Substitutions in a Nanobody Against a HicA-Family Toxin

The target is an addiction module toxin of the HicA family, from the Parcubacteria group, and the chain used was: MSRSARITIADCSYQILIRIAKQCGFTLFEGRKHCKVKTRDGRFVTTIPRHNRVKRETARSIIDAMNASGASIRYS

The binder is a nanobody, numbered sequentially along its chain, and it started as: QVQLQESGGGLVQAGGSLRLSCAASGTTISRAILGWYRQAPGKEREFVAAIDSDRDTDYADSVKGRFTISRDNAKNTVYLQMNSLKPEDTAVYYCAVYLRGRRTGVFLEYWGQGTQVTVSS

Structure prediction before any mutation:
């Protein structure tokens, strides 16, 4: 399973971040307001807010947290 | 300084119940994500249960229907009610607290020292 992905900063939506997290091998638990991103062994990594458009700084923090947990997500 | 104190572990016969508590000090947990993990001898630490600030819960398949995580924000405490205990539940149980950092999406992770649960047949 690939832990690599590429994301365009201008296209940071909930759906894109969910897809990236799945592609990078994280497991996901859907909550009411946020999706929880966990490592394969269940440790909490971050949350992805359920917004049509995720603010760029928030998306960057989410991506940085996933990269700190073993992903290789590149910005374009 | 954030400190976590687990309690409630012990020896119990199969089919019995225990309630674990984890009291936090040095922070409030009202906005935190809270979890329980366990580690049996010779095994890796594994996820048991989690509860977020909206009280959404998640459980490992092996404990669903038997264990219940809950939180009491006024007492700054997270609980794990363990029913229908099996010898396979024998482990050191750890609480974990994930505090929100300054940047949205950033969390700080804290662990307790663990409490032993032993389930005899």
């Amino acid at each position: 399973m690939s832990r690599s992905a590429r994301i365009t900063i201008a296209d940071c939506s909930y759906q894109i971040l969910i897809r990236i997290a799945k592609q990078c091998g994280f497991t996901l638990f859907e909550g009411r307001k946020h999706c929880k991103v966990k490592t394969r062994d269940g440790r909490f990594v971050t949350t992805i807010p359920r917004h049509n458009r995720v603010k760029r700084e928030t998306a960057r923090s989410i991506i940085d947290a996933m990269n700190a947990s073993g992903a290789s997500i590149r910005y374009s | 300084q954030v400190q976590l104190q687990e309690s409630g572990g012990g020896l119990v016969q199969a089919g019995g119940s225990l309630r674990l508590s984890c009291a936090a000090s040095g922070t409030t947990i009202s906005r935190a994500i809270l979890g329980w993990y366990r580690q049996a001898p010779g095994k890796e630490r594994e996820f048991v249960a989690a509860i977020d600030s909206d009280r959404d819960t998640d459980y490992a398949d092996s404990v669903k229907g038997r264990f219940t995580i809950s939180r009491d924000n006024a007492k700054n405490t997270v609980y794990l009610q363990m029913n229908s205990l099996k010898p396979e539940d024998t482990a050191v149980y750890y609480c974990a607290v994930y505090l929100r950092g300054r940047r949205t999406g950033v969390f700080l992770e804290y662990w307790g020292q663990g409490t032993q649960v032993t389930v005899s047949s």

Every structure and every outcome here was computed, with binding changes judged by a structure prediction model's own interface score, and nothing was measured in a laboratory.

The first variant put leucine in place of Asp52 and glutamate in place of Asp54, both in CDR2 of the nanobody. Asp52 had formed a salt bridge with the target's Lys36, and Asp54 one with its Lys33, while the backbone of Asp54 hydrogen-bonded to Arg32. Judged against the starting design, the variant's predicted hold on the target was far looser, so the start remained the current lead. The model could not settle on a placement for the pair. Leucine has no charge to offer Lys36, which probably hurt, but the two substitutions were not separated.

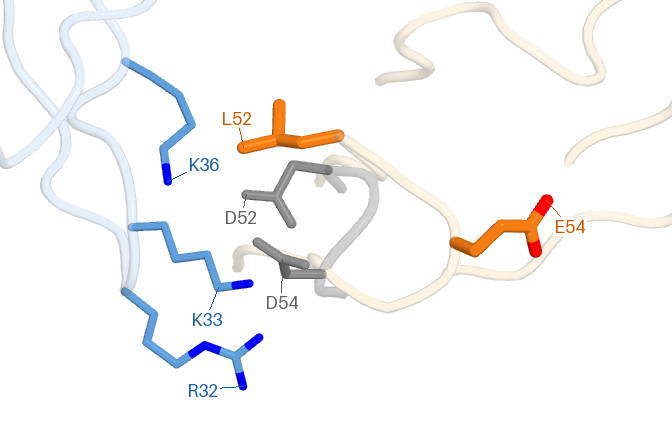
Leucine in place of Asp52 and glutamate in place of Asp54, near target residues Arg32, Lys33 and Lys36, with the old side chains in gray, the new ones in orange and the target in blue. The close-ups each come from a single predicted structure, whose polar contacts are dashed; the text counts only contacts that most of the models share.

Next came leucine in place of Asp56, in CDR2, together with methionine in place of Glu109, in CDR3. The side chain of Asp56 had paired with the target's Arg32 and hydrogen-bonded to its backbone; Glu109 had formed a salt bridge with Arg43. Toward the target, this variant was predicted to be much the weaker binder, and the lead did not change. No reliable pose came out of the model. Both new side chains are uncharged, so two arginines probably lost their partners, though the share of each loss is unknown.

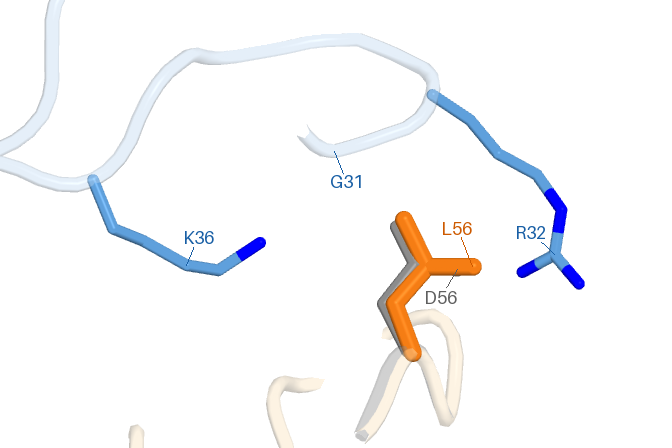
Leucine in place of Asp56, laid onto the earlier design's pose, near target residues Gly31, Arg32 and Lys36.

A single substitution followed: asparagine in place of Asp58, at the end of CDR2. Asp58 had packed against the target's Phe29 and formed a salt bridge with Lys38. The change appeared, in the model, to impair binding to the target severely, and it was not kept. The predicted interface lost its definition. Asparagine is almost the same size as aspartate but carries no charge, so the likely reason is the loss of the attraction to Lys38.

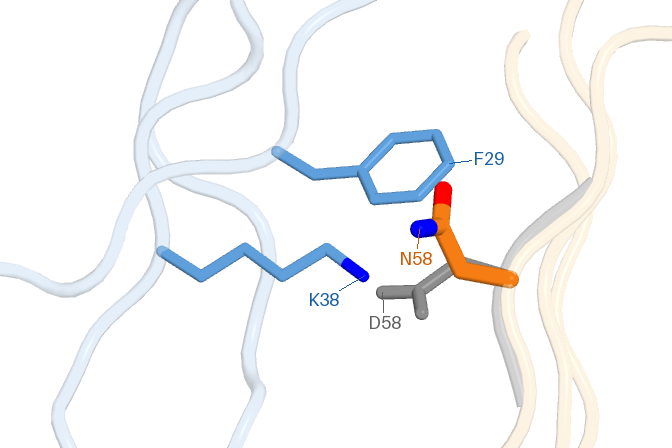
Asparagine in place of Asp58, laid onto the earlier design's pose, near target residues Phe29 and Lys38.

The neighboring CDR2 position was then changed, with tryptophan in place of Thr57. This threonine had only grazed the target's Phe29. Set beside the current lead, the substitution was predicted to outperform it, and Trp57 was carried forward. Yet the tryptophan itself still made only slight contact with Phe29. The gains appeared elsewhere: Ile33 now packed against Lys36, Ala50 against Phe44 and Tyr98 against Arg43. The direct contacts of residue 57 therefore do not explain the improvement.

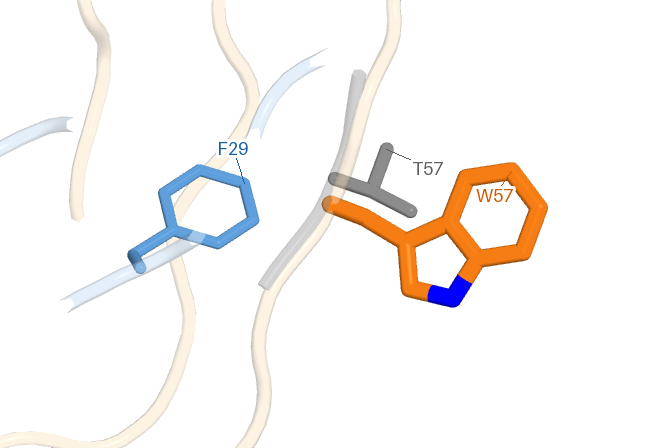
Tryptophan in place of Thr57, near target residue Phe29.

The next variant combined glutamate in place of Asp58 with leucine in place of Phe107, in CDR3. Asp58 had its contacts with the target's Phe29 and Lys38, and Phe107 packed against Phe44, Val45, Thr46 and Thr47. The variant was expected to show stronger binding than the current lead, and both substitutions were carried forward. Glu58 kept the packing and the salt bridge, while Leu107 kept all but the Thr47 contact. Arg103 lost its salt bridge with Asp64. The contacts do not account for the gain, and neither substitution can claim it alone.

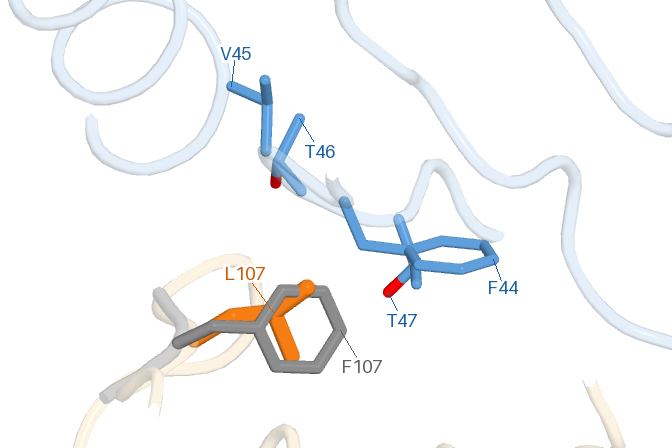
Leucine in place of Phe107, near target residues Phe44, Val45, Thr46 and Thr47.

Arginine was then tried in place of Leu107, which had been packing against the target's Phe44, Val45 and Thr46. Judged against the current lead, this variant's predicted hold on the target was far looser, and Leu107 stayed. The model found no dependable arrangement for the arginine. A likely reason is that a charged side chain is a poor replacement for a greasy one beside Phe44 and Val45.

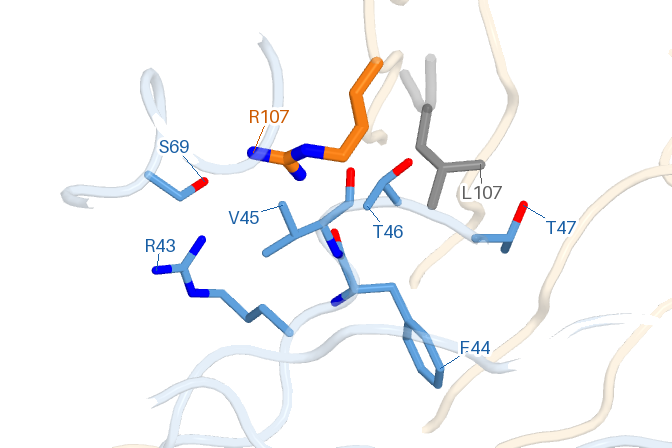
Arginine in place of Leu107, laid onto the earlier design's pose, near target residues Arg43, Phe44, Val45, Thr46, Thr47 and Ser69.

Another variant carried lysine in place of Asp54 and aspartate in place of Glu109. In the current lead, the backbone of Asp54 hydrogen-bonded to the target's Arg32, and Glu109 made only marginal contact with Arg43. Toward the target, the variant was predicted to be far weaker, and the lead stood. Neither new residue had a trustworthy pose. Lysine brings positive charge near Arg32 and Lys33, where repulsion is plausible, but the shorter acid at 109 may also have contributed.

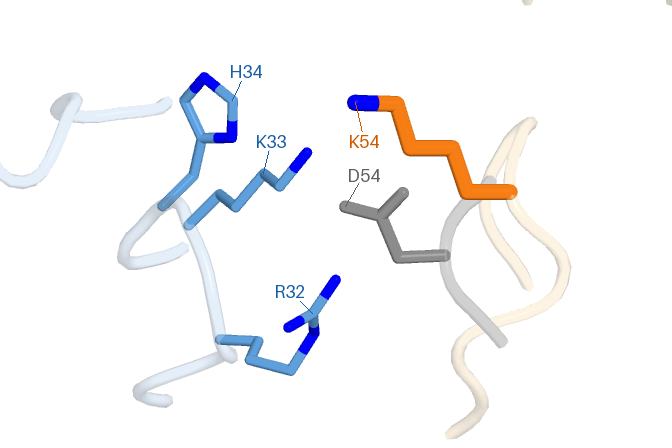
Lysine in place of Asp54, near target residues Arg32, Lys33 and His34.

Two CDR3 residues changed together when valine was placed at both Arg103 and Leu107. Arg103 had hydrogen-bonded to the target's Ser61, and Leu107 had packed against Phe44, Val45 and Thr46. In the model, the pair appeared to impair binding badly, and it was dropped. Val103 held no lasting contact, and Val107 only skimmed Phe44 and Val45. Tyr98 also lost its hydrogen bond to the backbone of Phe44, and Thr104 its packing on Thr58. Valine is smaller than either original residue, so lost reach is a reasonable inference.

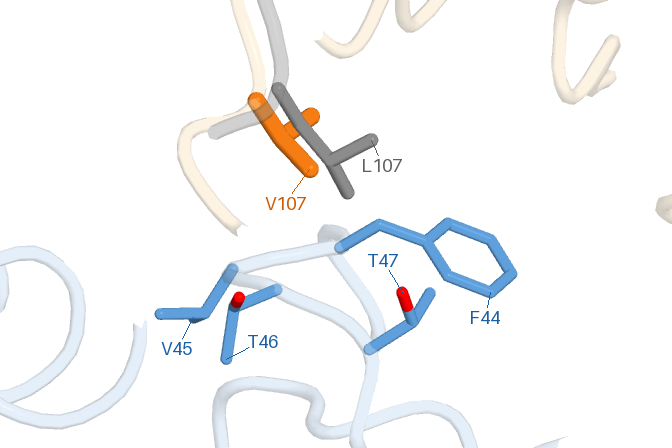
Valine in place of Leu107, near target residues Phe44, Val45, Thr46 and Thr47.

Valine in place of Ala50, in CDR2, was paired with isoleucine in place of Arg103. Ala50 had packed against the target's Phe44, and Arg103 had its hydrogen bond to Ser61. Against the current lead, this pair was predicted to underperform, though without the collapse seen in some other variants, and the lead was retained. Val50 reached both Phe29 and Phe44, and packing increased at Thr104 and Leu107. Ile103, however, made only faint contact with Glu57 and Ser61. Isoleucine cannot form the arginine's hydrogen bond, which may have outweighed the added packing.

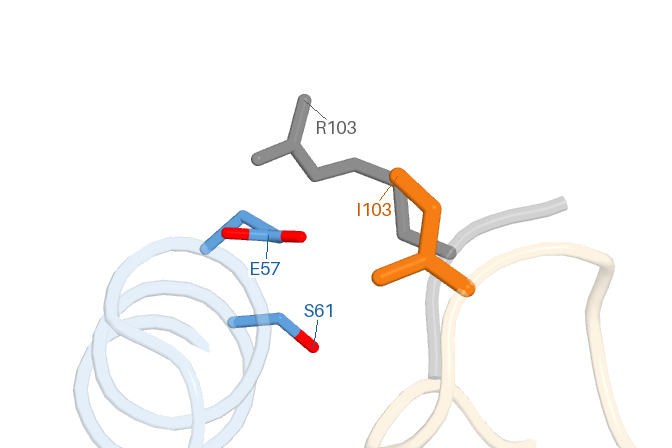
Isoleucine in place of Arg103, near target residues Glu57 and Ser61.

Tyrosine was next placed at Asp54 by itself, where the backbone had been hydrogen-bonding to the target's Arg32. The variant would presumably bind about on par with the current lead, which was kept. Tyr54 lost that hydrogen bond but packed against Lys33. Contact between the aromatic ring and the lysine may have made up for what was lost.

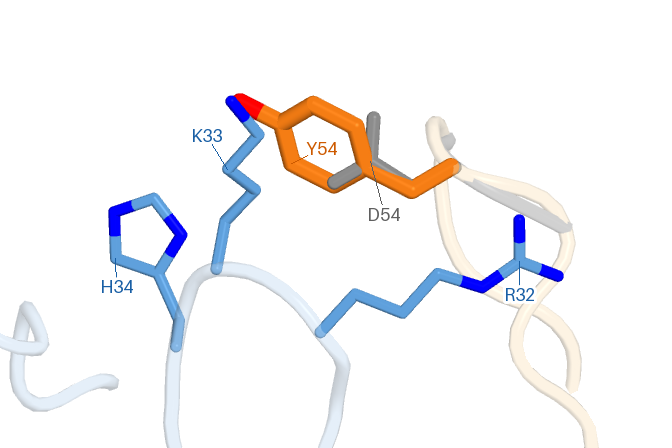
Tyrosine in place of Asp54, near target residues Arg32, Lys33 and His34.

The following variant had tyrosine in place of Asp52 and aspartate in place of Glu58. Asp52 had been paired with the target's Lys36, and Glu58 with Lys38 while packing on Phe29. Judged against the current lead, its predicted hold was far looser, and nothing was carried forward. The model gave neither residue a secure position. Aspartate had already served at 58 in the starting design, so suspicion falls on Tyr52, which cannot offer Lys36 a negative charge. The pair was not separated, however.

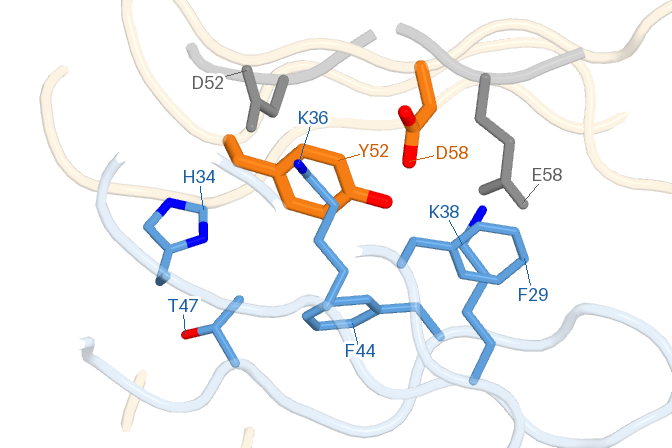
Tyrosine in place of Asp52 and aspartate in place of Glu58, near target residues Phe29, His34, Lys36, Lys38, Phe44 and Thr47.

Aspartate in place of Glu58 appeared again, now with leucine in place of Ile33, in CDR1. Ile33 had packed against the target's Phe44, and Glu58 had its contacts with Phe29 and Lys38. Toward the target, this variant was predicted to be the stronger binder, and both substitutions were carried forward. Leu33 packed against Phe29, Lys36 and Phe44, and Asp58 kept the salt bridge and the packing. Phe47, Ala50 and Asp52 gained packing too, while Arg103 lost its hydrogen bond to Ser61. Broader greasy contact is a plausible reason, with the credit shared between the two changes.

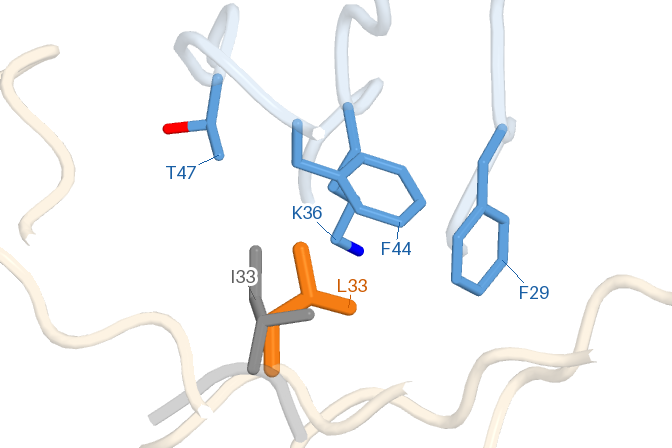
Leucine in place of Ile33, near target residues Phe29, Lys36, Phe44 and Thr47.

Glutamate in place of Asp58 was then tested alone on the new lead, where Asp58 packed on the target's Phe29 and paired with Lys38. The substitution appeared to impair predicted binding, and aspartate stayed. Glu58 preserved both contacts, but Leu33 and Asp52 lost their packing on Phe29, and Leu107 its packing on Thr47. The charge was unchanged, so the extra length may have disturbed the neighbors.

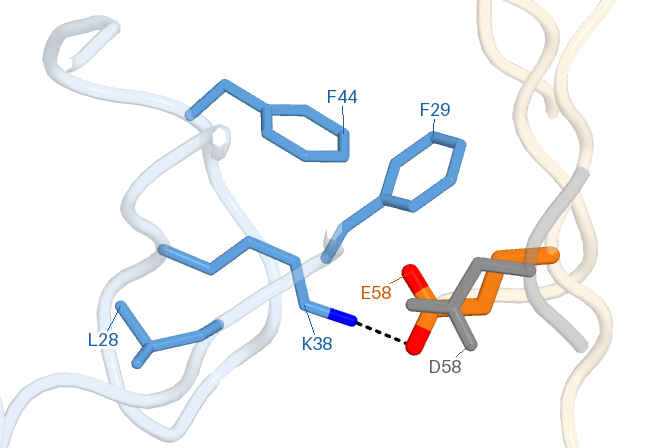
Glutamate in place of Asp58, near target residues Leu28, Phe29, Lys38 and Phe44.

Asparagine in place of Glu109 came next, also alone. Glu109 had formed a salt bridge with the target's Arg43. Set against the current lead, the variant was predicted to fall far short, and the glutamate was retained. The modeled interface was no longer well defined. Asparagine is polar but neutral, so the missing charge opposite Arg43 is the likely cause.

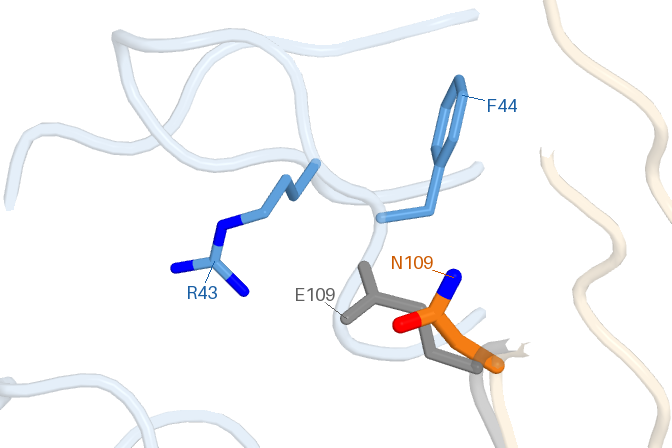
Asparagine in place of Glu109, laid onto the earlier design's pose, near target residues Arg43 and Phe44.

Arginine in place of Leu107 was tried once more, on a lead in which Leu107 packed against the target's Phe44, Val45, Thr46 and Thr47. The variant would presumably bind far more weakly than the lead, which did not change. Again the model offered no convincing pose, and the earlier inference still fits: a charged side chain suits this greasy contact poorly.

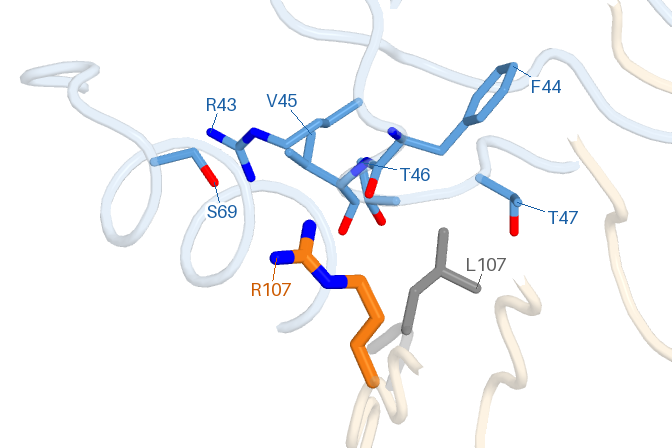
Arginine in place of Leu107, laid onto the earlier design's pose, near target residues Arg43, Phe44, Val45, Thr46, Thr47 and Ser69.

Tyrosine in place of Asp54 was then combined with glutamate in place of Asp58. Asp54 had a salt bridge with the target's Lys33, packing on Arg32 and Lys33, and a backbone hydrogen bond to Arg32; Asp58 had its usual contacts with Phe29 and Lys38. Judged against the current lead, the predicted hold was neither firmer nor looser, and the lead was kept. Tyr54 lost only the salt bridge, and Glu58 kept its contacts. Packing on both basic residues may have compensated for the lost charge.

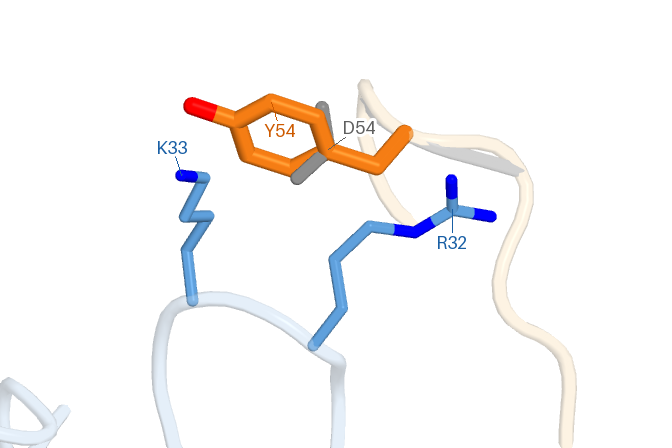
Tyrosine in place of Asp54, near target residues Arg32 and Lys33.

Tyrosine in place of Asp54 was also paired with threonine in place of Trp57. Asp54 had the same contacts as before, and Trp57 only brushed the target's Phe29. Toward the target, the variant was predicted to be neither stronger nor weaker, so the lead remained. Tyr54 again kept the packing and the backbone hydrogen bond, and Thr57 touched Phe29 as lightly as the tryptophan had. With so little contact at 57, a small effect is unsurprising.

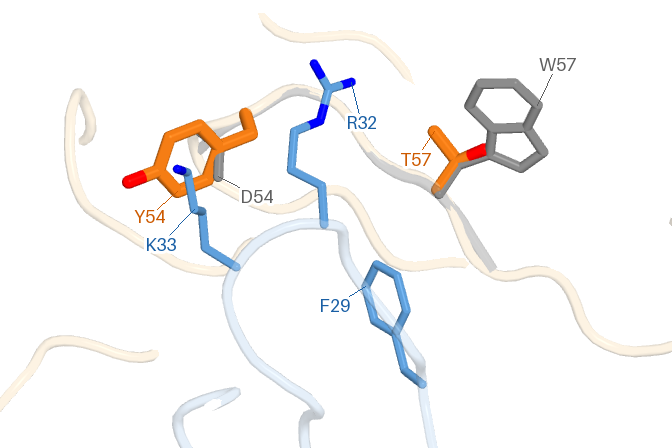
Tyrosine in place of Asp54 and threonine in place of Trp57, near target residues Phe29, Arg32 and Lys33.

The best design overall was therefore the lead with Leu33, Trp57 and Leu107, and with aspartate restored at 58. It was predicted to bind far better than the starting design. Its sequence is: QVQLQESGGGLVQAGGSLRLSCAASGTTISRALLGWYRQAPGKEREFVAAIDSDRDWDYADSVKGRFTISRDNAKNTVYLQMNSLKPEDTAVYYCAVYLRGRRTGVLLEYWGQGTQVTVSS

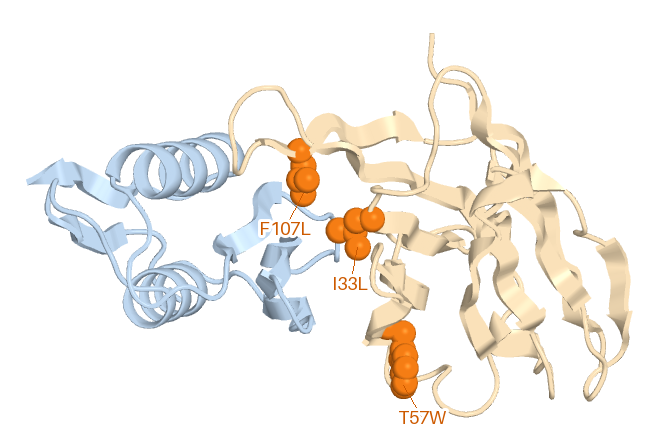
The whole final complex, with the target in pale blue, the binder in pale orange and the side chains that differ from the start shown as orange spheres.

Taken together, the predictions favor a binder that meets this target's basic patch with acids and its greasy patch with medium-sized hydrophobic side chains. In CDR2, position 58 needs a negative charge for Lys38: neutral asparagine failed alone, while aspartate and glutamate both kept the salt bridge, with aspartate ahead in the one direct comparison. Aspartate is also favored at 52, facing Lys36, and at 56, facing Arg32, although their replacements were tested only in pairs. Position 54 is more forgiving. Tyrosine there matched aspartate, whereas lysine is best avoided near Arg32 and Lys33, with the caution that it was tried only alongside another change.

In CDR3, glutamate at 109 is favored opposite Arg43, and neutral asparagine is to be avoided. Position 107 calls for a hydrophobic side chain against Phe44 and Val45. Leucine served well, arginine failed twice, and valine looked too small, though it came with a change at 103. Arginine at 103 seems worth keeping for its polar contacts with Ser61 and Asp64, but it was never tested alone. In CDR1, leucine at 33 is favored for packing across Phe29, Lys36 and Phe44, again on shared evidence. Tryptophan at 57 helped when introduced, yet returning to threonine beside Tyr54 showed no clear cost, so that position is better treated as adjustable than as essential.